Interviewer: What is the target, and where does the binder sit?

Designer: It is a molybdopterin biosynthesis enzyme from Corynebacterium, possibly a single domain. The site is a largely hydrophobic stretch of strands and flanking helices. Every structure and binding outcome here is predicted by modelling, not measured.

Interviewer: The target sequence is: MIVVDDRVASGARANRSGDRAVADLGEFVRVLGCTVVEETTQQVSQALDTALESGVDLVLTVGGTGLRTRSVTPECTAARIGMRVSGLETQILLRGLESTPSAGLSRGIVGIVDRGDRRTLIVNAAGSRGAVADAVAVVGPLIGSITEQL

The starting binder, 67 residues long, is: SAMSLEEILAAMSPEDAAEARAILQKPYPSFAELIRLIELLMEAAKDGGSFTIIIVFEPDRGERRRQ

Backbone model:
């Protein structure tokens, strides 16, 4: 099995060999916003609530999933989800373990928040480029199926 | 303490901010462009120590199928 790592130079350039498959993933998501907060229960909780109030289909968190005492993002996420999607957590972990045993140190959660007539998927990624790439690579191909069920 | 996207971009070098903005202007960035954007956001937050980045997404409406 060959995994092709695409690179962007100077912003707009796409990698030839893996670009078509990667472009298909990107065609179904649009970044609406980004917020950076301190890793405290108050700050992370407030940012999650603001994101959920916006009514988006997907929230990706980056960082705050490790073993340090201040790593509270999974607990803030768990307090808000009604359904945990353990299969996606497992897929992200398995992908990360192909690269590093440190993937096993993440406490990241994947779950669904139900806020009445809207449902939102939250995905916790560890605070590294590789961990983000793993989460996006797992969720991206499934986003159509996920949003159909939301 | 929360930083909006524009505040994050303002914290970047001019070169990095220009790259991030170019990606953000695309309706459907490639996977590599999305990862690059997130890398730039993480770099802009690096000196703050313990930070969490929250990114919100919307799927493309033109291709959605209903249940």
């Amino acid at each position: 099995m060959i995994v092709v790592d695409d690179r962007v130079a100077s912003g707009a350039r796409a990698n030839r060999s893996g670009d078509r498959a990667v472009a298909d993933l990107g065609e179904f998501v649009r970044v609406l916003g980004c917020t950076v907060v301190e890793e405290t229960t108050q700050q992370v909780s407030q940012a999650l609530d603001t994101a959920l109030e916006s009514g988006v289909d997907l929230v990706l968190t980056v960082g705050g999933t490790g073993l340090r005492t201040r790593s509270v993002t999974p607990e803030c996420t768990a307090a808000r989800i009604g359904m945990r999607v353990s299969g996606l957590e497992t897929q992200i972990l398995l992908r990360g373990l192909e690269s590093t045993p440190s993937a096993g140190l993440s406490r990241g959660i994947v779950g669904i928040v139900d806020r009445g007539d809207r449902r939102t998927l939250i995905v916790n990624a560890a605070g590294s480029r590789g961990a983000v790439a793993d989460a996006v690579a797992v969720v991206g191909p499934l986003i159509g199926s996920i949003t159909e069920q939301l | 303490s929360a930083m909006s996207l524009e505040e994050i971009l303002a914290a970047m070098s001019p070169e990095d901010a220009a790259e991030a903005r170019a990606i953000l202007q695309k309706p459907y960035p490639s996977f590599a462009e999305l990862i690059r954007l997130i890398e730039l956001l993480m770099e802009a937050a690096k000196d703050g120590g313990s930070f969490t980045i929250i990114i919100v997404f919307e799927p493309d409406r033109g291709e959605r199928r209903r249940q």

How do they meet?

Designer: The binder's strand pairs with target strands on both sides, while its helices cover hydrophobic surface nearby. Each mutant is compared with the baseline, the best design so far, and its substitutions carry forward only if it becomes the new baseline.

Interviewer: Are Ile53→Asn and Glu63→Gln bad news for binding?

Designer: Yes, predicted binding suffers. Ile53 lay against target Val36, and Glu63 against target Phe28. Burying a polar asparagine may be costly, but the mutant cannot be placed reliably, so its contacts are unknown.

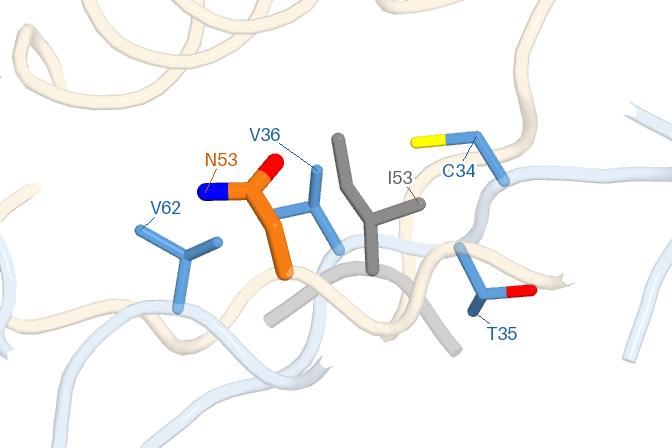
Ile53→Asn near target Val36 and Val62, with the old side chain gray, the new one orange and target residues blue. Here and below, any dashes link polar atoms that lie close in one sampled model; some don't hold up in repeat predictions, and the text doesn't count them.

Interviewer: Do Ile53→Tyr and Glu58→Tyr leave affinity intact?

Designer: No, predicted affinity drops. Both tyrosines add contacts, Tyr53 with target Val62 and Tyr58 with target Ser54, Gly55 and Val56. However, binder Ser50 loses its backbone bond to target Glu39, so the rings may strain the strand pairing.

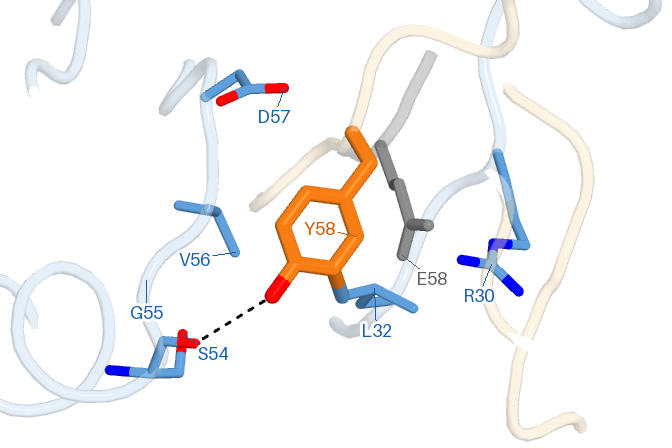
Glu58→Tyr beside target Arg30, Leu32 and Ser54.

Interviewer: Is binding preserved with Ile8→Gln and Thr52→His?

Designer: No, it is predicted to fall. Ile8 covered target Cys34 and Val36, and Thr52 hydrogen-bonded to target Thr73. The mutant's placement is too uncertain to show what replaces those contacts.

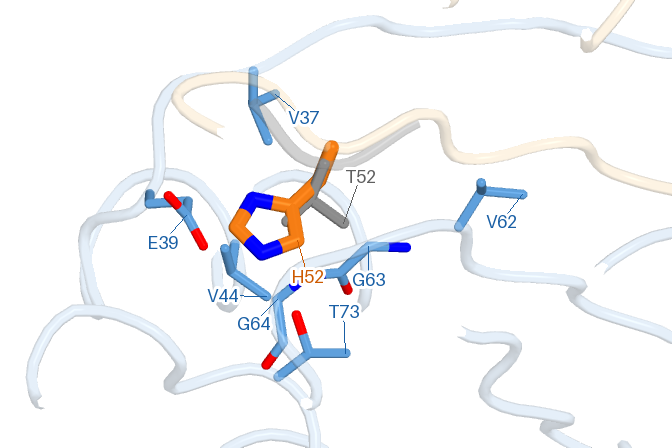
Thr52→His near target Val37, Val44 and Thr73.

Interviewer: True or false: Phe51→Met, Thr52→Ile and Pro59→Ser strengthen binding.

Designer: True, predicted binding improves greatly, making this the baseline. Met51 keeps the phenylalanine's partners. Ile52 trades the bond to target Thr73 for packing against Glu39, Val44 and Gly63, and Ser59 hydrogen-bonds to target Asp57. Hydrophobic burial and new bonds could both contribute.

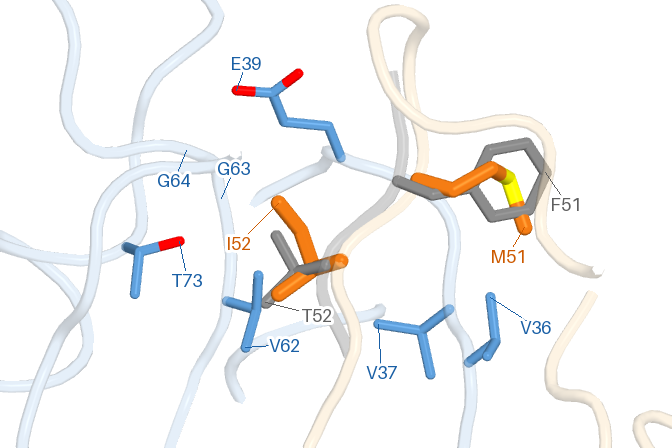
Thr52→Ile and Phe51→Met by target Val36, Val37 and Gly63.

Interviewer: Does the mutant with Met51→Leu and Glu58→Gln gain or lose affinity?

Designer: It loses predicted affinity. Leu51 no longer reaches target Val37. Neutral Gln58 hydrogen-bonds to target Asp57 but gives up a salt bridge with Arg30, possibly a poor exchange.

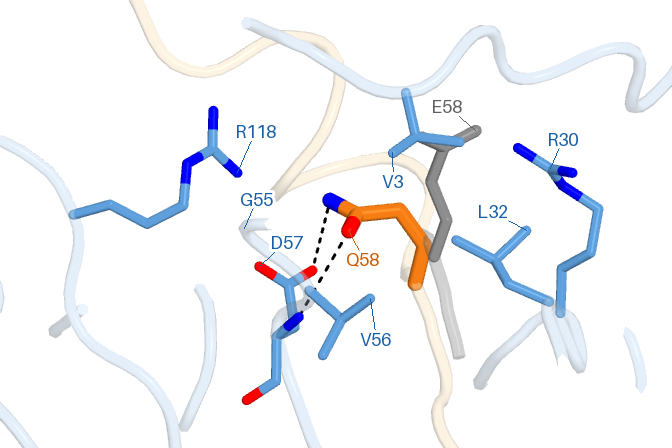
Glu58→Gln near target Arg30 and Asp57.

Interviewer: Label Met42→Ile with Ser50→Gly as gain, loss or neutral.

Designer: A predicted loss. Met42 reached target Val62 and Ser128, whereas the shorter, branched isoleucine only grazes Val62. Gly50 keeps its backbone bond, though its flexibility may loosen the strand.

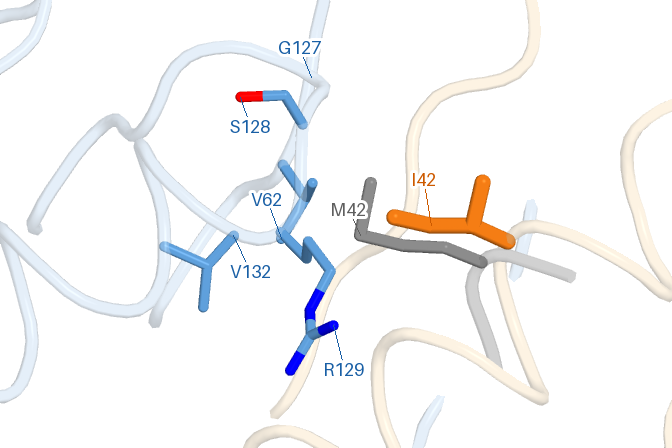
Met42→Ile facing target Val62 and Ser128.

Interviewer: Do Tyr28→Ile and Ala45→Leu hurt binding?

Designer: Yes, the model has it weakening. Tyr28 spread across target residues Gly26 to Val29, while isoleucine finds no lasting partner. Leu45 touches only target Val36, as alanine did.

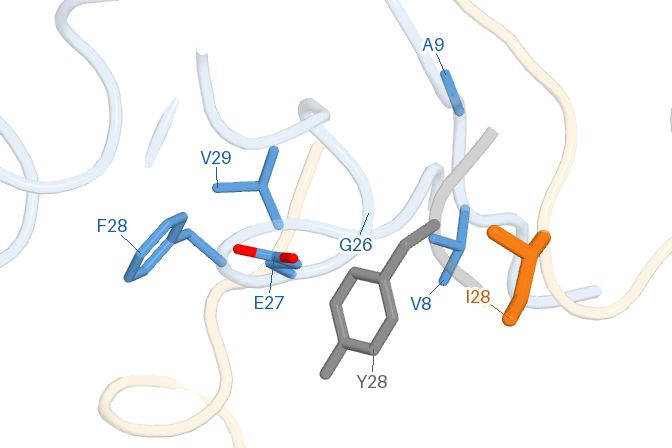
Tyr28→Ile beside target Gly26, Glu27, Phe28 and Val29.

Interviewer: Does affinity survive Pro27→Glu and Tyr28→Leu intact?

Designer: No, computed affinity drops. Glu27 loses proline's faint contact with target Val29 and Arg30. Leu28 meets target Val22 and Phe28, covering less of that loop than tyrosine did. A broad ring may suit this surface better.

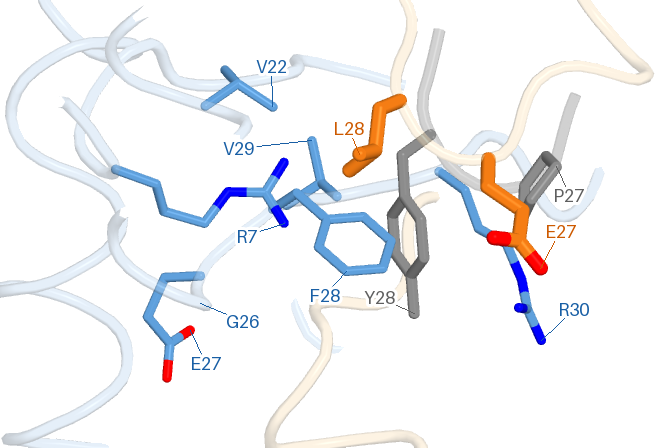
Tyr28→Leu and Pro27→Glu near target Val22, Phe28 and Arg30.

Interviewer: Is binding preserved in the Ser30→Phe mutant?

Designer: No, the prediction is weaker binding. Neither side chain holds a stable target contact. Neighboring binder Phe31 gains packing while Met42 loses target Val62, so any effect seems indirect.

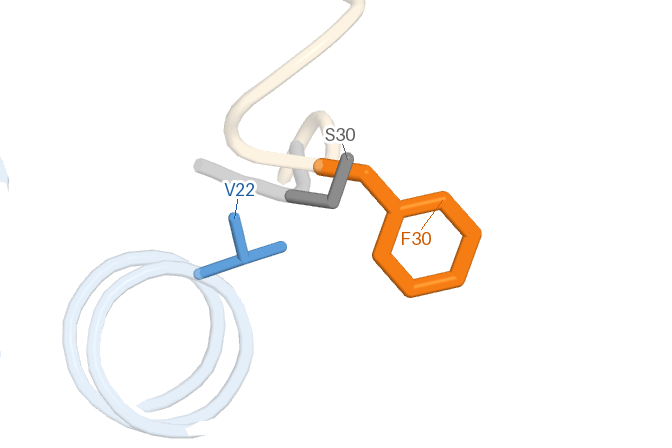
Ser30→Phe with target Val22.

Interviewer: True or false: Ile52→Leu strengthens binding.

Designer: False, modelled binding weakens. Leucine keeps target Val44 and Gly63 and swaps Glu39 for Val37 and Thr73, while binder Ser1 and Met3 each lose a hydrogen bond. Isoleucine's branching near the backbone probably suits a strand better.

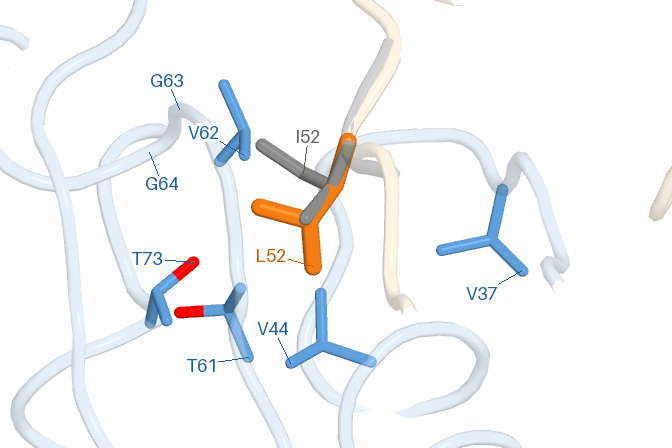
Ile52→Leu among target Val37, Val44 and Thr73.

Interviewer: Tell me whether Val56→Arg gains or loses affinity.

Designer: It gains predicted affinity and becomes the baseline. Valine paired with target Leu32 and Gly33 and nestled against Ala51 and Val56. Arginine instead pairs with the backbone of target Arg30 and lies along Leu32.

The pose shifts, with the binder's strand sliding by two residues. Ile54 inherits the valine's pocket, and Ser50 now pairs with target Val37. The benefit may come from this new alignment rather than from the charge.

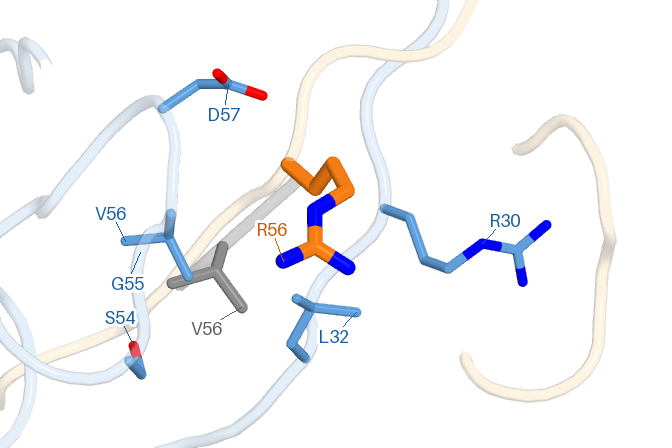
Val56→Arg near target Arg30 and Leu32, with the old binder laid onto the new pose.

Interviewer: Gain, loss or neutral for Ile35→Thr with Ile54→Ala?

Designer: A predicted gain, and both carry into the baseline. Thr35 keeps target Ala133 but loses Val136. Ala54 keeps its backbone bonds, with packing reduced to target Val56, while binder Ile52 picks up target Leu48. Smaller side chains might ease crowding, though contacts alone don't explain the gain.

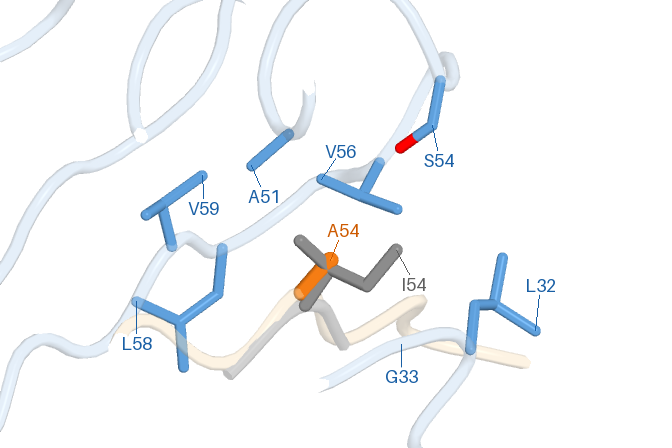
Ile54→Ala among target Leu32, Ala51 and Val56.

Interviewer: Are Met42→Asn and Ile52→Ser bad news?

Designer: Yes, predicted binding suffers severely. Met42 touched target Val62, Ser128, Arg129 and Val132, whereas asparagine offers just a hydrogen bond to the Gly127 backbone. Ser52 stays paired but abandons target Ala47 and Leu48. Losing both hydrophobic anchors is the likely cause.

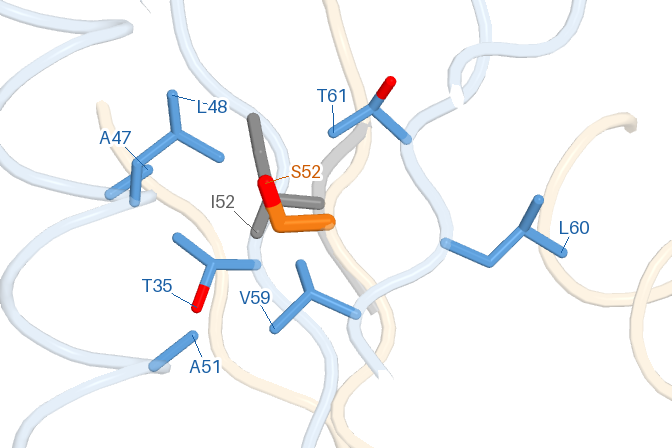
Ile52→Ser facing target Thr35, Ala47 and Leu48.

Interviewer: Does Ser4→Asn leave affinity intact?

Designer: Yes, predicted affinity is about the same, and the baseline keeps serine. Both residues only brush target Cys34, with asparagine also skimming Thr35, so the position looks peripheral.

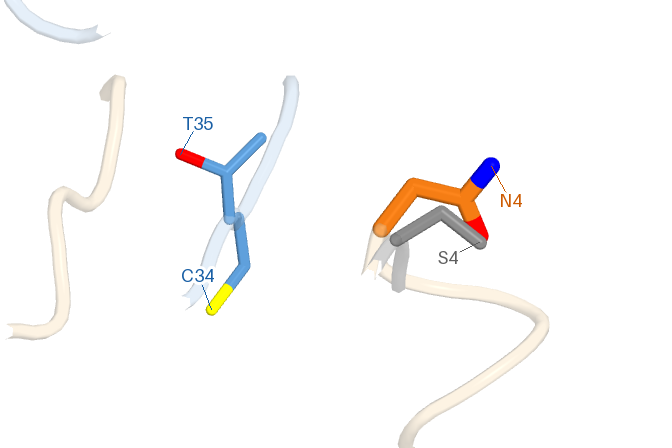
Ser4→Asn beside target Cys34 and Thr35.

Interviewer: Is binding preserved with Pro29→Val and Phe31→Pro?

Designer: Preserved and improved in the prediction, giving a new baseline. Unlike proline, valine has a backbone NH to donate, and binder Val29 now pairs with and rests against target Val29. Pro31 keeps only target Gly140, giving up Val29, Val136 and Ile143. It may suit the start of its helix, but the two effects cannot be separated.

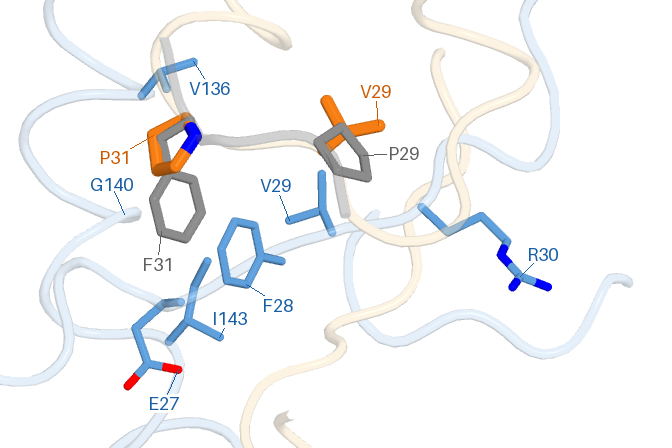
Phe31→Pro and Pro29→Val near target Val29, Val136 and Gly140.

Interviewer: True or false: Ser50→Thr strengthens binding.

Designer: False, computed binding is essentially unchanged, so serine stays. Both make the same backbone bond with target Val37, and the extra methyl finds no partner.

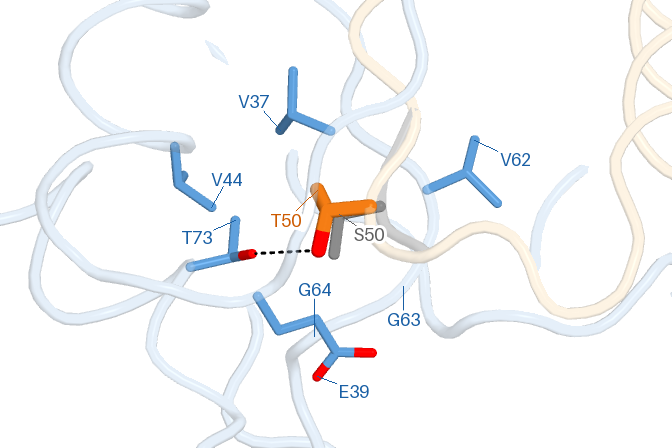
Ser50→Thr near target Val37 and Glu39.

Interviewer: Do Ile55→Leu and Arg56→Lys gain or lose affinity?

Designer: They lose predicted affinity. Leu55 keeps target Leu58 but exchanges Val29 and Leu60 for Val31. Lys56 forms a salt bridge with target Asp57, yet sits close to the positive Arg118. Altered packing or repulsion could be responsible.

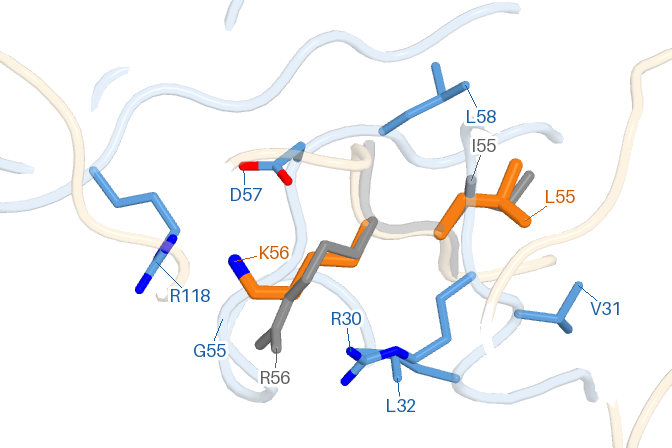
Ile55→Leu and Arg56→Lys near target Val31, Asp57, Leu58 and Arg118.

Interviewer: Which design comes out best overall?

Designer: The one carrying Pro29→Val, Phe31→Pro, Ile35→Thr, Phe51→Met, Thr52→Ile, Ile54→Ala, Val56→Arg and Pro59→Ser. It is predicted to bind far better than the start, with a confidently modelled interface.

Its sequence is: SAMSLEEILAAMSPEDAAEARAILQKPYVSPAELTRLIELLMEAAKDGGSMIIAIRFESDRGERRRQ

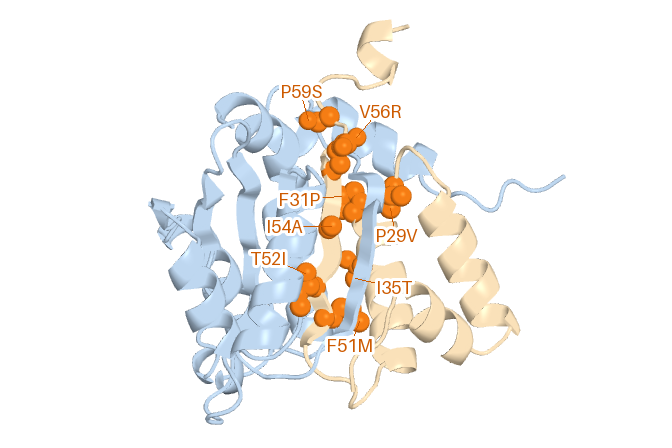
The final complex, with the target pale blue, the binder pale orange and the changed side chains as orange spheres.

Interviewer: What does this target want from a binder?

Designer: The predictions favor a strand, binder residues 50 to 58, paired with the target's Phe28 to Val37 stretch on one side and Asp57 to Val62 on the other. In the binder, they favor methionine at 51, isoleucine at 52 and 55, a small residue at 54 and arginine at 56. Outside the strand, they favor a long hydrophobic side chain at 42, a ring at 28 and valine at 29 together with proline at 31.

They disfavor polar residues at binder positions 42, 52 and 53, leucine in place of the strand's isoleucines, and phenylalanine at 30. Most of these preferences come from combined substitutions, so they remain inferences.